# Side-chain changes in a minibinder against a STAS/SEC14 domain protein

A surface that mixes charged and greasy side chains poses a difficult problem for a binder. Covering nonpolar groups is favorable, but stripping water from a charge is costly unless a suitable partner replaces it. The largely helical site considered here, on a STAS/SEC14 domain-containing protein from Cyanobacteriota, presented such a mixture of arginines, acidic residues and aliphatic side chains.

Target sequence: MTPATDIRRRAIELIEQLSEERLTAVVQLLEFLSEPSKFAASNPIELALVEVIQRRLPPNEQKRLEELRKRGEWGELTDMEHEELIQYEDQLEQWRVERLEALMELARLRNMDVLTLNRQLVSESKLFHAV

Starting minibinder, 94 residues: SYSHIEVDVEELERELERRLRMDVREPEVKATVTPEKLDDGRPYYRLHLLLRWILDGEVIFREKRILIYGPKSQEDLVDQVFYRIVLIELLGDN

Predicted complex (target, then binder):
Amino acid sequence: MTPATDIRRRAIELIEQLSEERLTAVVQLLEFLSEPSKFAASNPIELALVEVIQRRLPPNEQKRLEELRKRGEWGELTDMEHEELIQYEDQLEQWRVERLEALMELARLRNMDVLTLNRQLVSESKLFHAV
Amino acid sequence: SYSHIEVDVEELERELERRLRMDVREPEVKATVTPEKLDDGRPYYRLHLLLRWILDGEVIFREKRILIYGPKSQEDLVDQVFYRIVLIELLGDN
Repeated sequence: MTPATDIRRRAIELIEQLSEERLTAVVQLLEFLSEPSKFAASNPIELALVEVIQRRLPPNEQKRLEELRKRGEWGELTDMEHEELIQYEDQLEQWRVERLEALMELARLRNMDVLTLNRQLVSESKLFHAV
Repeated sequence: SYSHIEVDVEELERELERRLRMDVREPEVKATVTPEKLDDGRPYYRLHLLLRWILDGEVIFREKRILIYGPKSQEDLVDQVFYRIVLIELLGDN
């Protein structure tokens, strides 16, 4: 029995046990994940845009950034820590501009509302990193 | 050798509200701006923002404290603050 076949059988069994309300939500998720443009990566232009939109700091740097921001809000940073935070904020400012531009272009290509597209891409990123 | 820009807090509030109207209904911004300096004299600002708007029929309130380093002008300050508000609160970004 292959792992892929076992997973599919288990998924079907779980779907059969869901309430009507939960089944509707799961079907919507499956339709989203089944769209070729989201996982096939057959369009190099869209792939490049998704990579920019989903770019994140490594987890340890993200945690450090959050610590610096929190302490900075209360005036608790040393000058060295201010320099560290400035470098993070400069990098993130550049990324924010690029991400917004990429998000608007991808929304145009997919004929989607920008906020809806952003929510989908944020959900995809969290799903892949939750494991 | 560095100096703070002239900050017009009322103008900052008004410009943020004007820009937010493109995305939300009835935005209101109250800002407190505290100028700060690094030991070498470079300016930065601690901002305390109280934000209110209507999104999807709901009234949303937010309180934000952020640091803005070395804005070059009033307009640059507005730009930096606006991007932090929009990307963090409306788009769920960093």

All structures and binding effects were predicted by computer, and none was measured. Each variant was made from the best design up to that point, called the baseline, and compared with it. Mutated positions always belong to the binder.

## D to Q at position 39

Changing D to Q at position 39 left computed binding about the same. In its binder loop, D39 had rested against target D79 and made a backbone hydrogen bond to it, placing two negative charges close together. Glutamine removed the like-charge pairing and kept the contact, but lost the hydrogen bond, so the effects may have offset each other. Binder Y83 also gained a contact with target R96. The starting design remained the baseline.

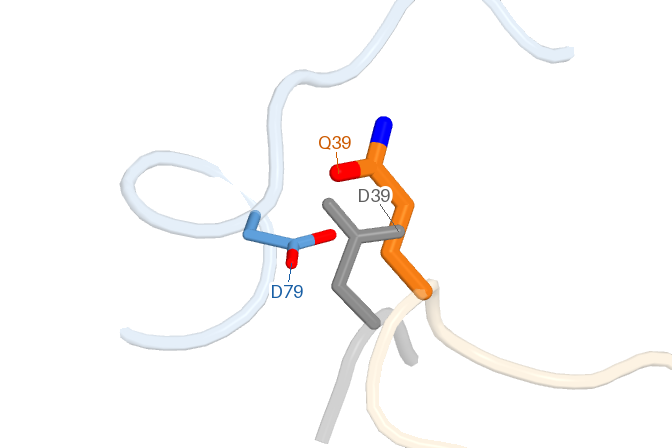
D to Q at position 39 beside target D79, with the old side chain in gray, the new one in orange and target residues in blue. Here and below, any dashes link polar atoms that lie close in one sampled model; only those that persist from model to model count as bonds in the text.

## R to S at position 65 and D to N at position 93

This variant combined R to S at position 65 with D to N at position 93, and it was about level with the baseline by the score. On the third strand, the shorter S65 still met target E73 but no longer reached W74. In the terminal loop, N93 gave up the salt bridge to target R99 and only grazed that residue and I53.

Elsewhere, binder R46 gained a hydrogen bond to the backbone of target G72, while binder L91 lost its backbone hydrogen bond to target N118. The salt bridge seemed dispensable, although compensation could not be excluded. Neither mutation was kept.

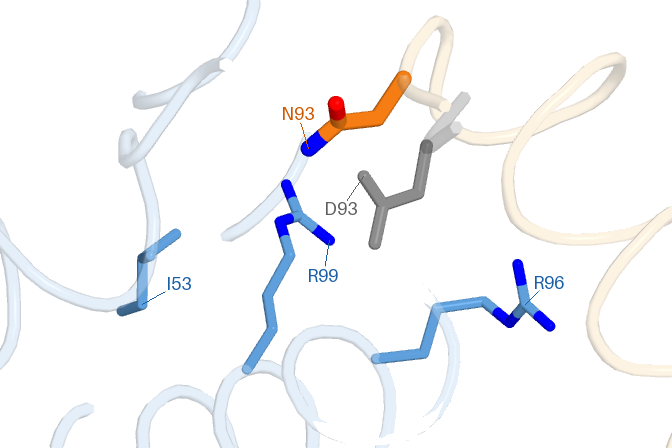
D to N at position 93, with target I53, R96 and R99.

## D to F at position 23

With D to F at position 23, computed binding went up sharply. The aspartate, in the first helix, had made no steady contact with the target, whereas phenylalanine lay against target L100. Contacts also appeared along the second helix, where binder Y83 met target R96 and V97, and binder L91 met target L103.

A large nonpolar ring probably suited this leucine-rich patch much better than a carboxylate, which prefers to stay hydrated. It may also have helped the second helix settle against the target. This variant became the baseline.

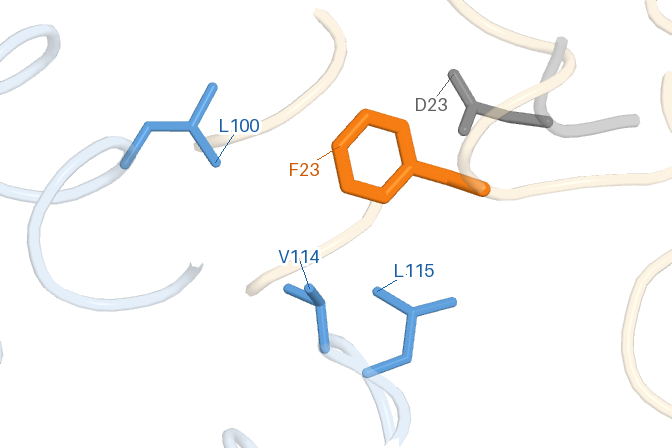
D to F at position 23, with target L100, V114 and L115.

## L to A at position 91

The mutation of L to A at position 91 made the design far less likely to bind, by the model. From the second helix, L91 had pressed against target L103 and N118 and made a backbone hydrogen bond to N118. Alanine only brushed target R99, N118 and V122, and binder D93 lost its packing against R99. A lone methyl group presumably could not fill the space that leucine had occupied. L91 was retained.

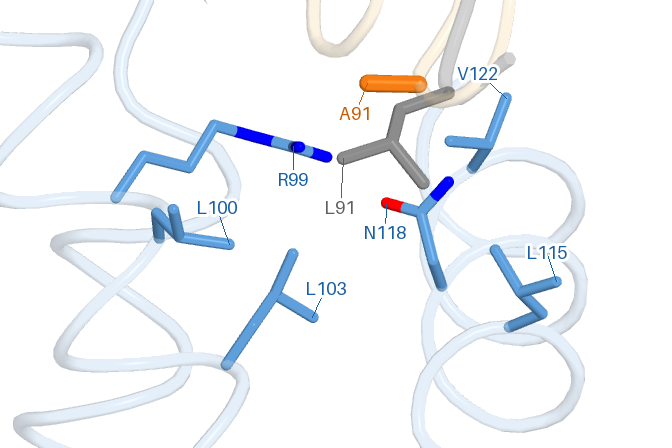
L to A at position 91, among target R99, L100, L103, L115, N118 and V122.

## Y to D at position 69

The variant with Y to D at position 69 was far inferior by the score. On the third strand, Y69 had hydrogen-bonded to target H82 while lying against H82, L85 and I86. With aspartate, the model could not place the binder reliably, so there were no new contacts to interpret. The old ones suggested that a short, charged group was a poor replacement for a ring covering nonpolar surface. The baseline kept Y69.

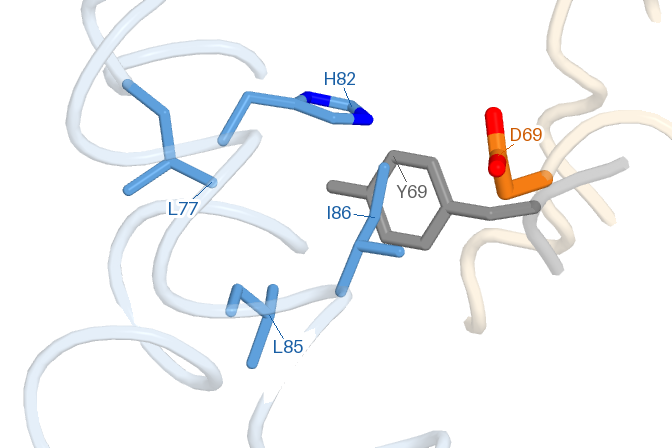
Y to D at position 69, with target L77, H82, L85 and I86.

## F to I at position 23

Computed binding went down with F to I at position 23. Isoleucine touched target L115 in place of L100, and binder L91 lost its contact with target L103. Both side chains are hydrophobic, so greasiness alone was evidently not enough. The shorter, branched isoleucine probably lacked the reach or flat shape that had let phenylalanine meet L100. F23 stayed.

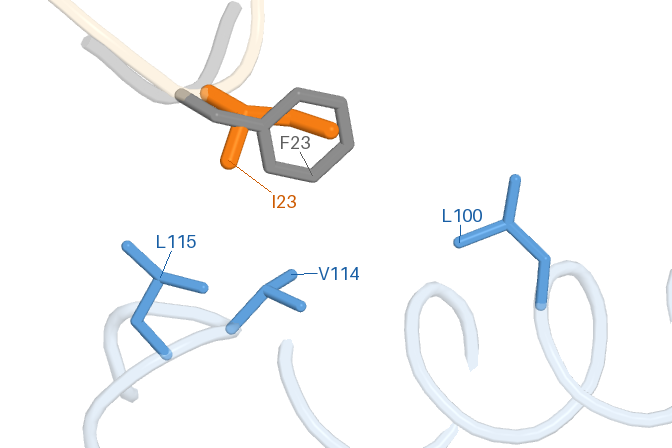
F to I at position 23, near target L100, V114 and L115.

## Y to R at position 69

By the model, Y to R at position 69 left the design far less likely to bind. No trustworthy bound arrangement emerged to compare with tyrosine's contacts at target H82, L85 and I86. Arginine is long and can donate hydrogen bonds, yet it fared badly, as aspartate had. Since charges of both signs were disfavored, the likely common cause was the loss of a neutral aromatic group from a partly nonpolar site. The mutation was dropped.

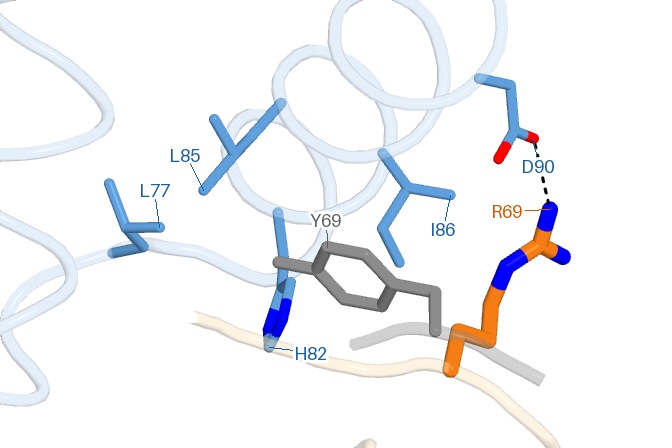
Y to R at position 69, with target L77, H82, L85, I86 and D90.

## F to M at position 23 and R to K at position 84

Pairing F to M at position 23 with R to K at position 84 gave a variant that was inferior by the score. Like isoleucine, methionine met target L115 instead of L100, and the contact between binder L91 and target L103 again disappeared. In the second helix, K84 preserved the salt bridge to target E89 and avoided arginine's closeness to the positive target residues R69 and R96, but it no longer lay against R96.

The resemblance to the isoleucine variant pointed toward position 23, though the two mutations could not be separated. Neither was carried forward.

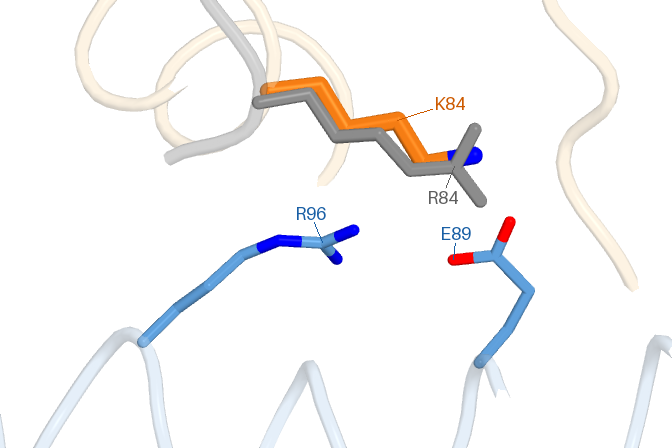
R to K at position 84, with target E89 and R96.

## L to K at position 38 and D to E at position 56

Computed binding fell steeply when L to K at position 38 was combined with D to E at position 56. In the baseline, L38 on the first strand had leaned on target H82, and the loop residue D56 had formed a salt bridge with target R119. The variant could not be positioned with confidence. Lysine may have put a charge where nonpolar contact was preferred, or the longer glutamate may have disturbed its loop, and the result did not distinguish between them. The baseline was unchanged.

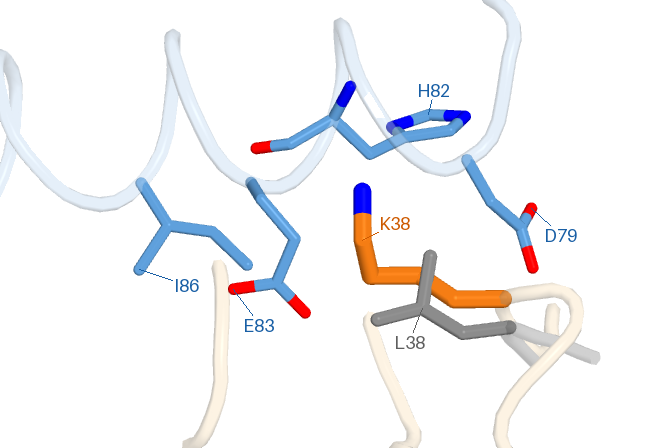
L to K at position 38, with the variant laid onto the earlier design's pose beside target D79, H82, E83 and I86.

## M to V at position 22

The mutation of M to V at position 22 made no appreciable difference to computed binding. Neither side chain held a steady contact with the target, despite sitting next to binder F23. Consecutive residues in a helix point about 100 degrees apart, which may explain why these neighbors responded so differently. M22 remained.

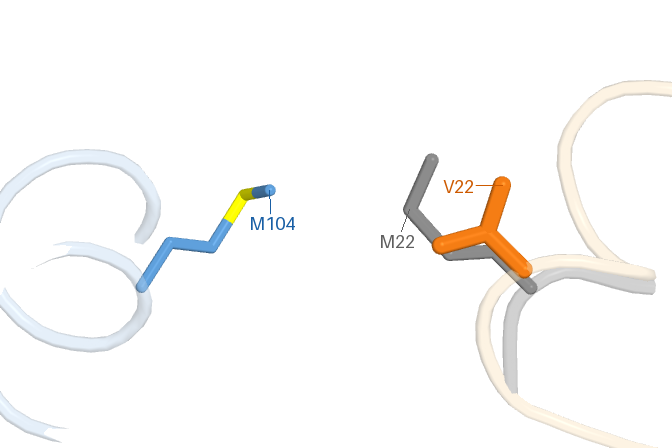
M to V at position 22, shown with target M104.

## D to Q at position 39, with F23 present

Made on the baseline carrying F23, D to Q at position 39 again left the design about as likely to bind, by the model. As before, glutamine stayed against target D79 while shedding both the like-charge pairing and the backbone hydrogen bond. Removing the charge in this way appeared insufficient in either background, and the mutation was not adopted.

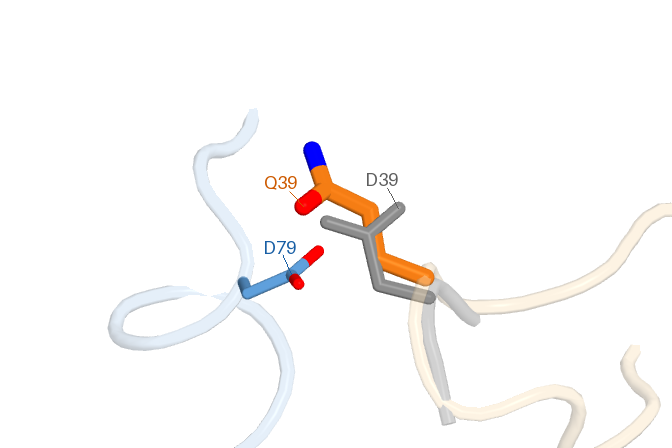
D to Q at position 39, next to target D79.

## D to S at position 39 and D to V at position 93

Together, D to S at position 39 and D to V at position 93 produced a variant superior by the score. Serine hydrogen-bonded to target D79 without bringing a negative charge near it, a combination that neither aspartate nor glutamine had offered. Valine lost the salt bridge to target R99 but still lay against that residue, whose long side chain offers nonpolar surface as well as charge.

Either mutation, or both, could have supplied the gain, since neither was tested alone. Both joined F23 in the new baseline.

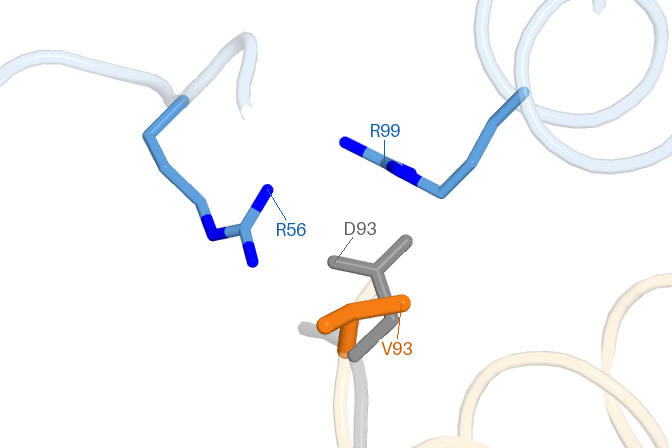
D to V at position 93, with target R56 and R99.

## I to L at position 88

Computed binding held roughly steady after I to L at position 88. In the second helix, both isomers made only glancing contact with target R69, so moving the branch point probably changed little at the interface. Binder L87 lost a contact with target R99 at no evident cost. The baseline kept I88.

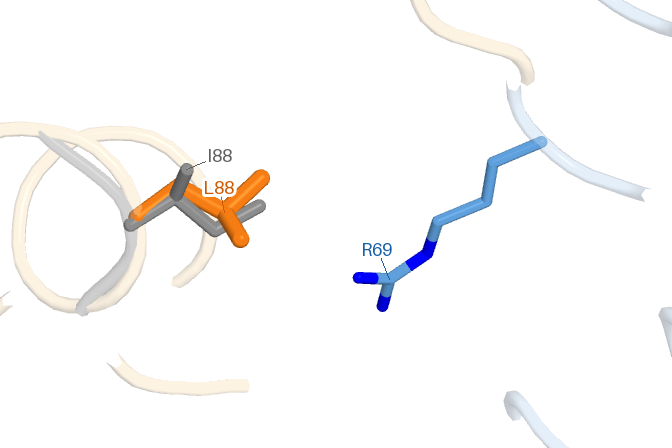
I to L at position 88, beside target R69.

## D to N at position 76

The variant with D to N at position 76 was comparable to the baseline by the score. D76, in the second helix, had sat near the like-charged target E93, and the neutral asparagine only skimmed that residue. Relieving a repulsion might have been expected to help, but water can screen charges, and this pair may have cost little to begin with. D76 was left in place.

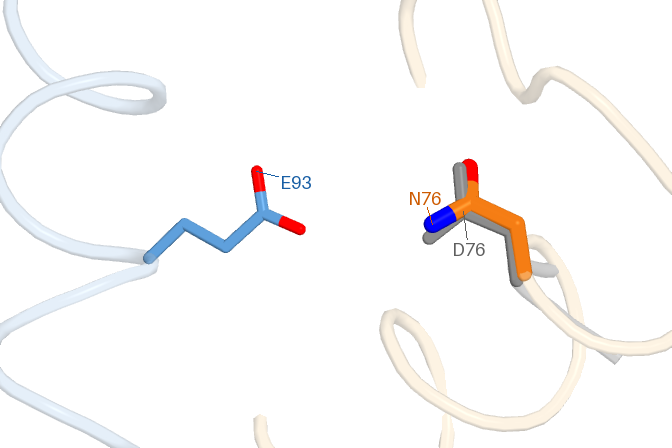
D to N at position 76, beside target E93.

## Y to L at position 44

By the model, Y to L at position 44 made binding neither clearly more nor less likely. On the second strand, Y44 had rested on target H82, which leucine scarcely reached. This contact therefore seemed to contribute little, even though binder Y69 touched the same histidine and had been very sensitive to the mutations tried there. Y44 was kept.

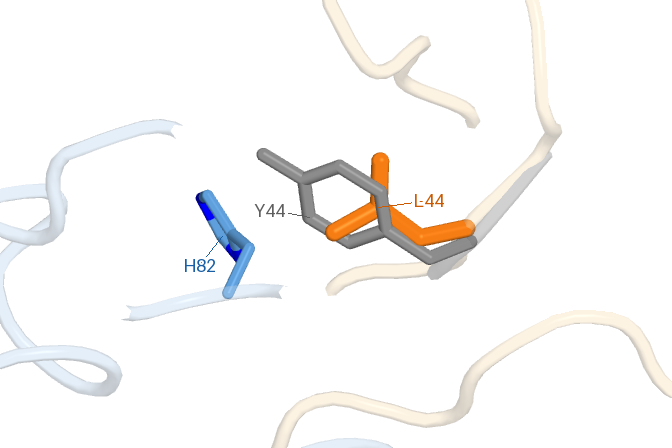
Y to L at position 44, with target H82.

## L to S at position 87

Computed binding rose with L to S at position 87. From the second helix, leucine had contacted target R96 and R99. Serine kept only the R96 contact, while binder V93 gained one with target R56.

A small polar side chain may have suited these arginines better than a bulky hydrocarbon, or made room for the terminal loop to settle, but the contacts did not fully explain the gain. S87 was carried into the baseline.

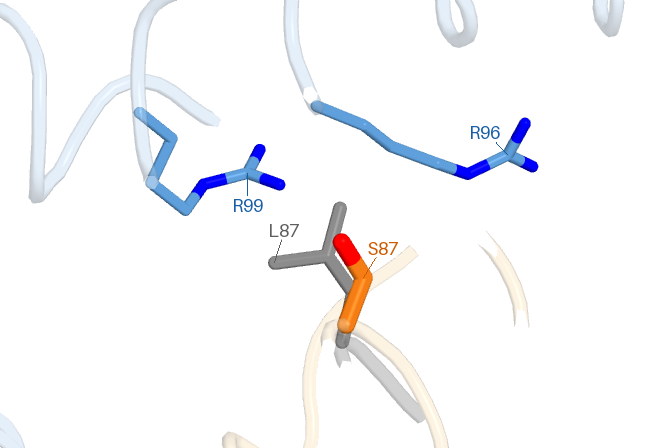
L to S at position 87, with target R96 and R99.

## D to T at position 56

Changing D to T at position 56 gave a variant roughly tied with the baseline by the score. The loop lost its salt bridge to target R119, and threonine made no lasting contact in its place. Ion pairs often yield little net benefit because both partners interact well with water. This tolerance cast suspicion on K38 in the earlier double variant, although it did not prove E56 harmless. The baseline retained D56.

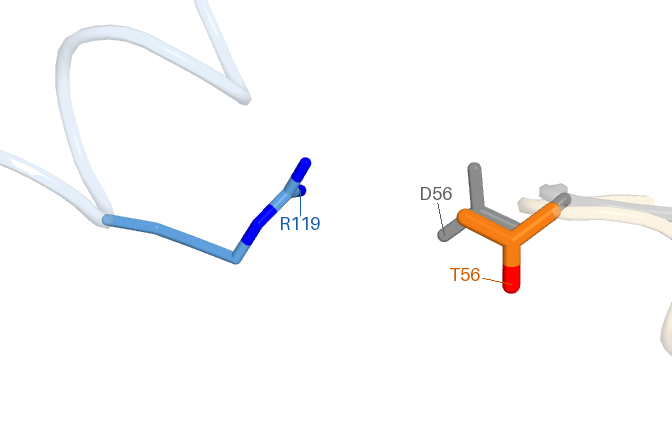
D to T at position 56, with target R119.

## F to R at position 82 and I to V at position 88

With F to R at position 82 and I to V at position 88, both in the second helix, the design was less likely to bind, by the model. F82 had lain against target L100, which arginine hardly touched, and V88 lost the faint contact with target R69. Packing also disappeared between binder R84 and target R96, and between binder N94 and target L65.

Replacing a ring with a charge beside L100 was the more plausible cause, given that position 88 had tolerated leucine, but neither mutation was isolated. Both were discarded.

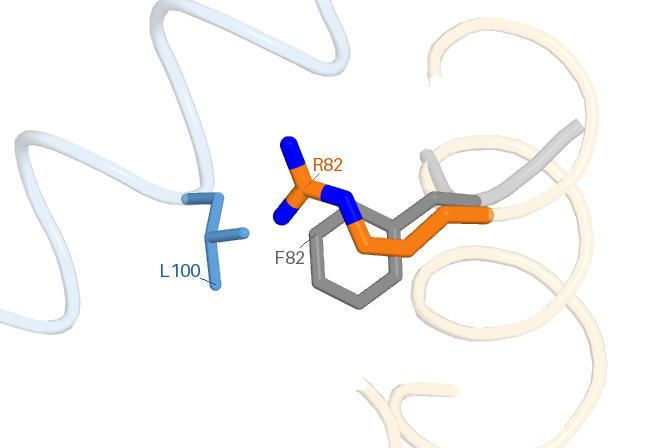
F to R at position 82, beside target L100.

## The resulting design

The best design overall carried D to F at position 23, D to S at position 39, L to S at position 87 and D to V at position 93. It was far superior to the start by the score, and its interface was predicted with confidence.

Final sequence: SYSHIEVDVEELERELERRLRMFVREPEVKATVTPEKLSDGRPYYRLHLLLRWILDGEVIFREKRILIYGPKSQEDLVDQVFYRIVSIELLGVN

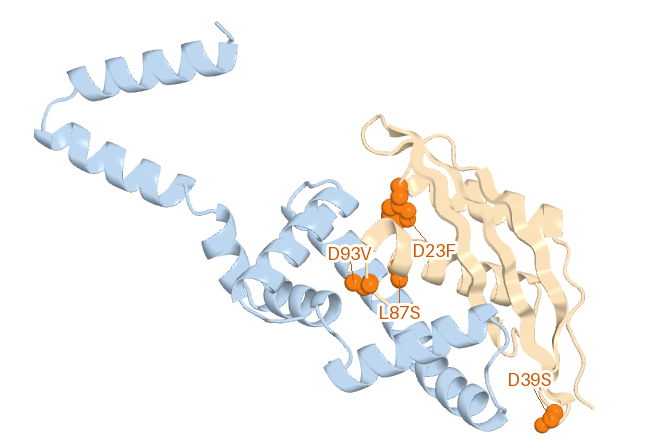
The whole final complex, with the target in pale blue, the binder in pale orange and the side chains that differ from the start as orange spheres.

## What the predictions favored against this target

The predictions favored well-fitted nonpolar contact in two regions. Around target L100 and L103, they preferred phenylalanine at binder position 23 and leucine at 91, probably supported by F82. Around target H82, L85 and I86, they preferred tyrosine at binder position 69, which supplied both a ring and a hydrogen bond, and probably a nonpolar residue at 38. The evidence for positions 38 and 82 came only from double mutations.

Near the target's charges, small neutral side chains did well. Serine was favored over leucine at binder position 87, beside target R96. Binder S39 and V93, facing target D79 and R99 respectively, were favored as a pair. The salt bridges from binder positions 56 and 93 appeared dispensable, and positions 22, 44, 76 and 88 tolerated the single mutations tried.

The changes to avoid, by the model, were a charge of either sign at binder position 69, shrinking L91 to alanine, and an acidic or aliphatic replacement for the ring at 23. Positive charges at 38 and 82 were also suspect.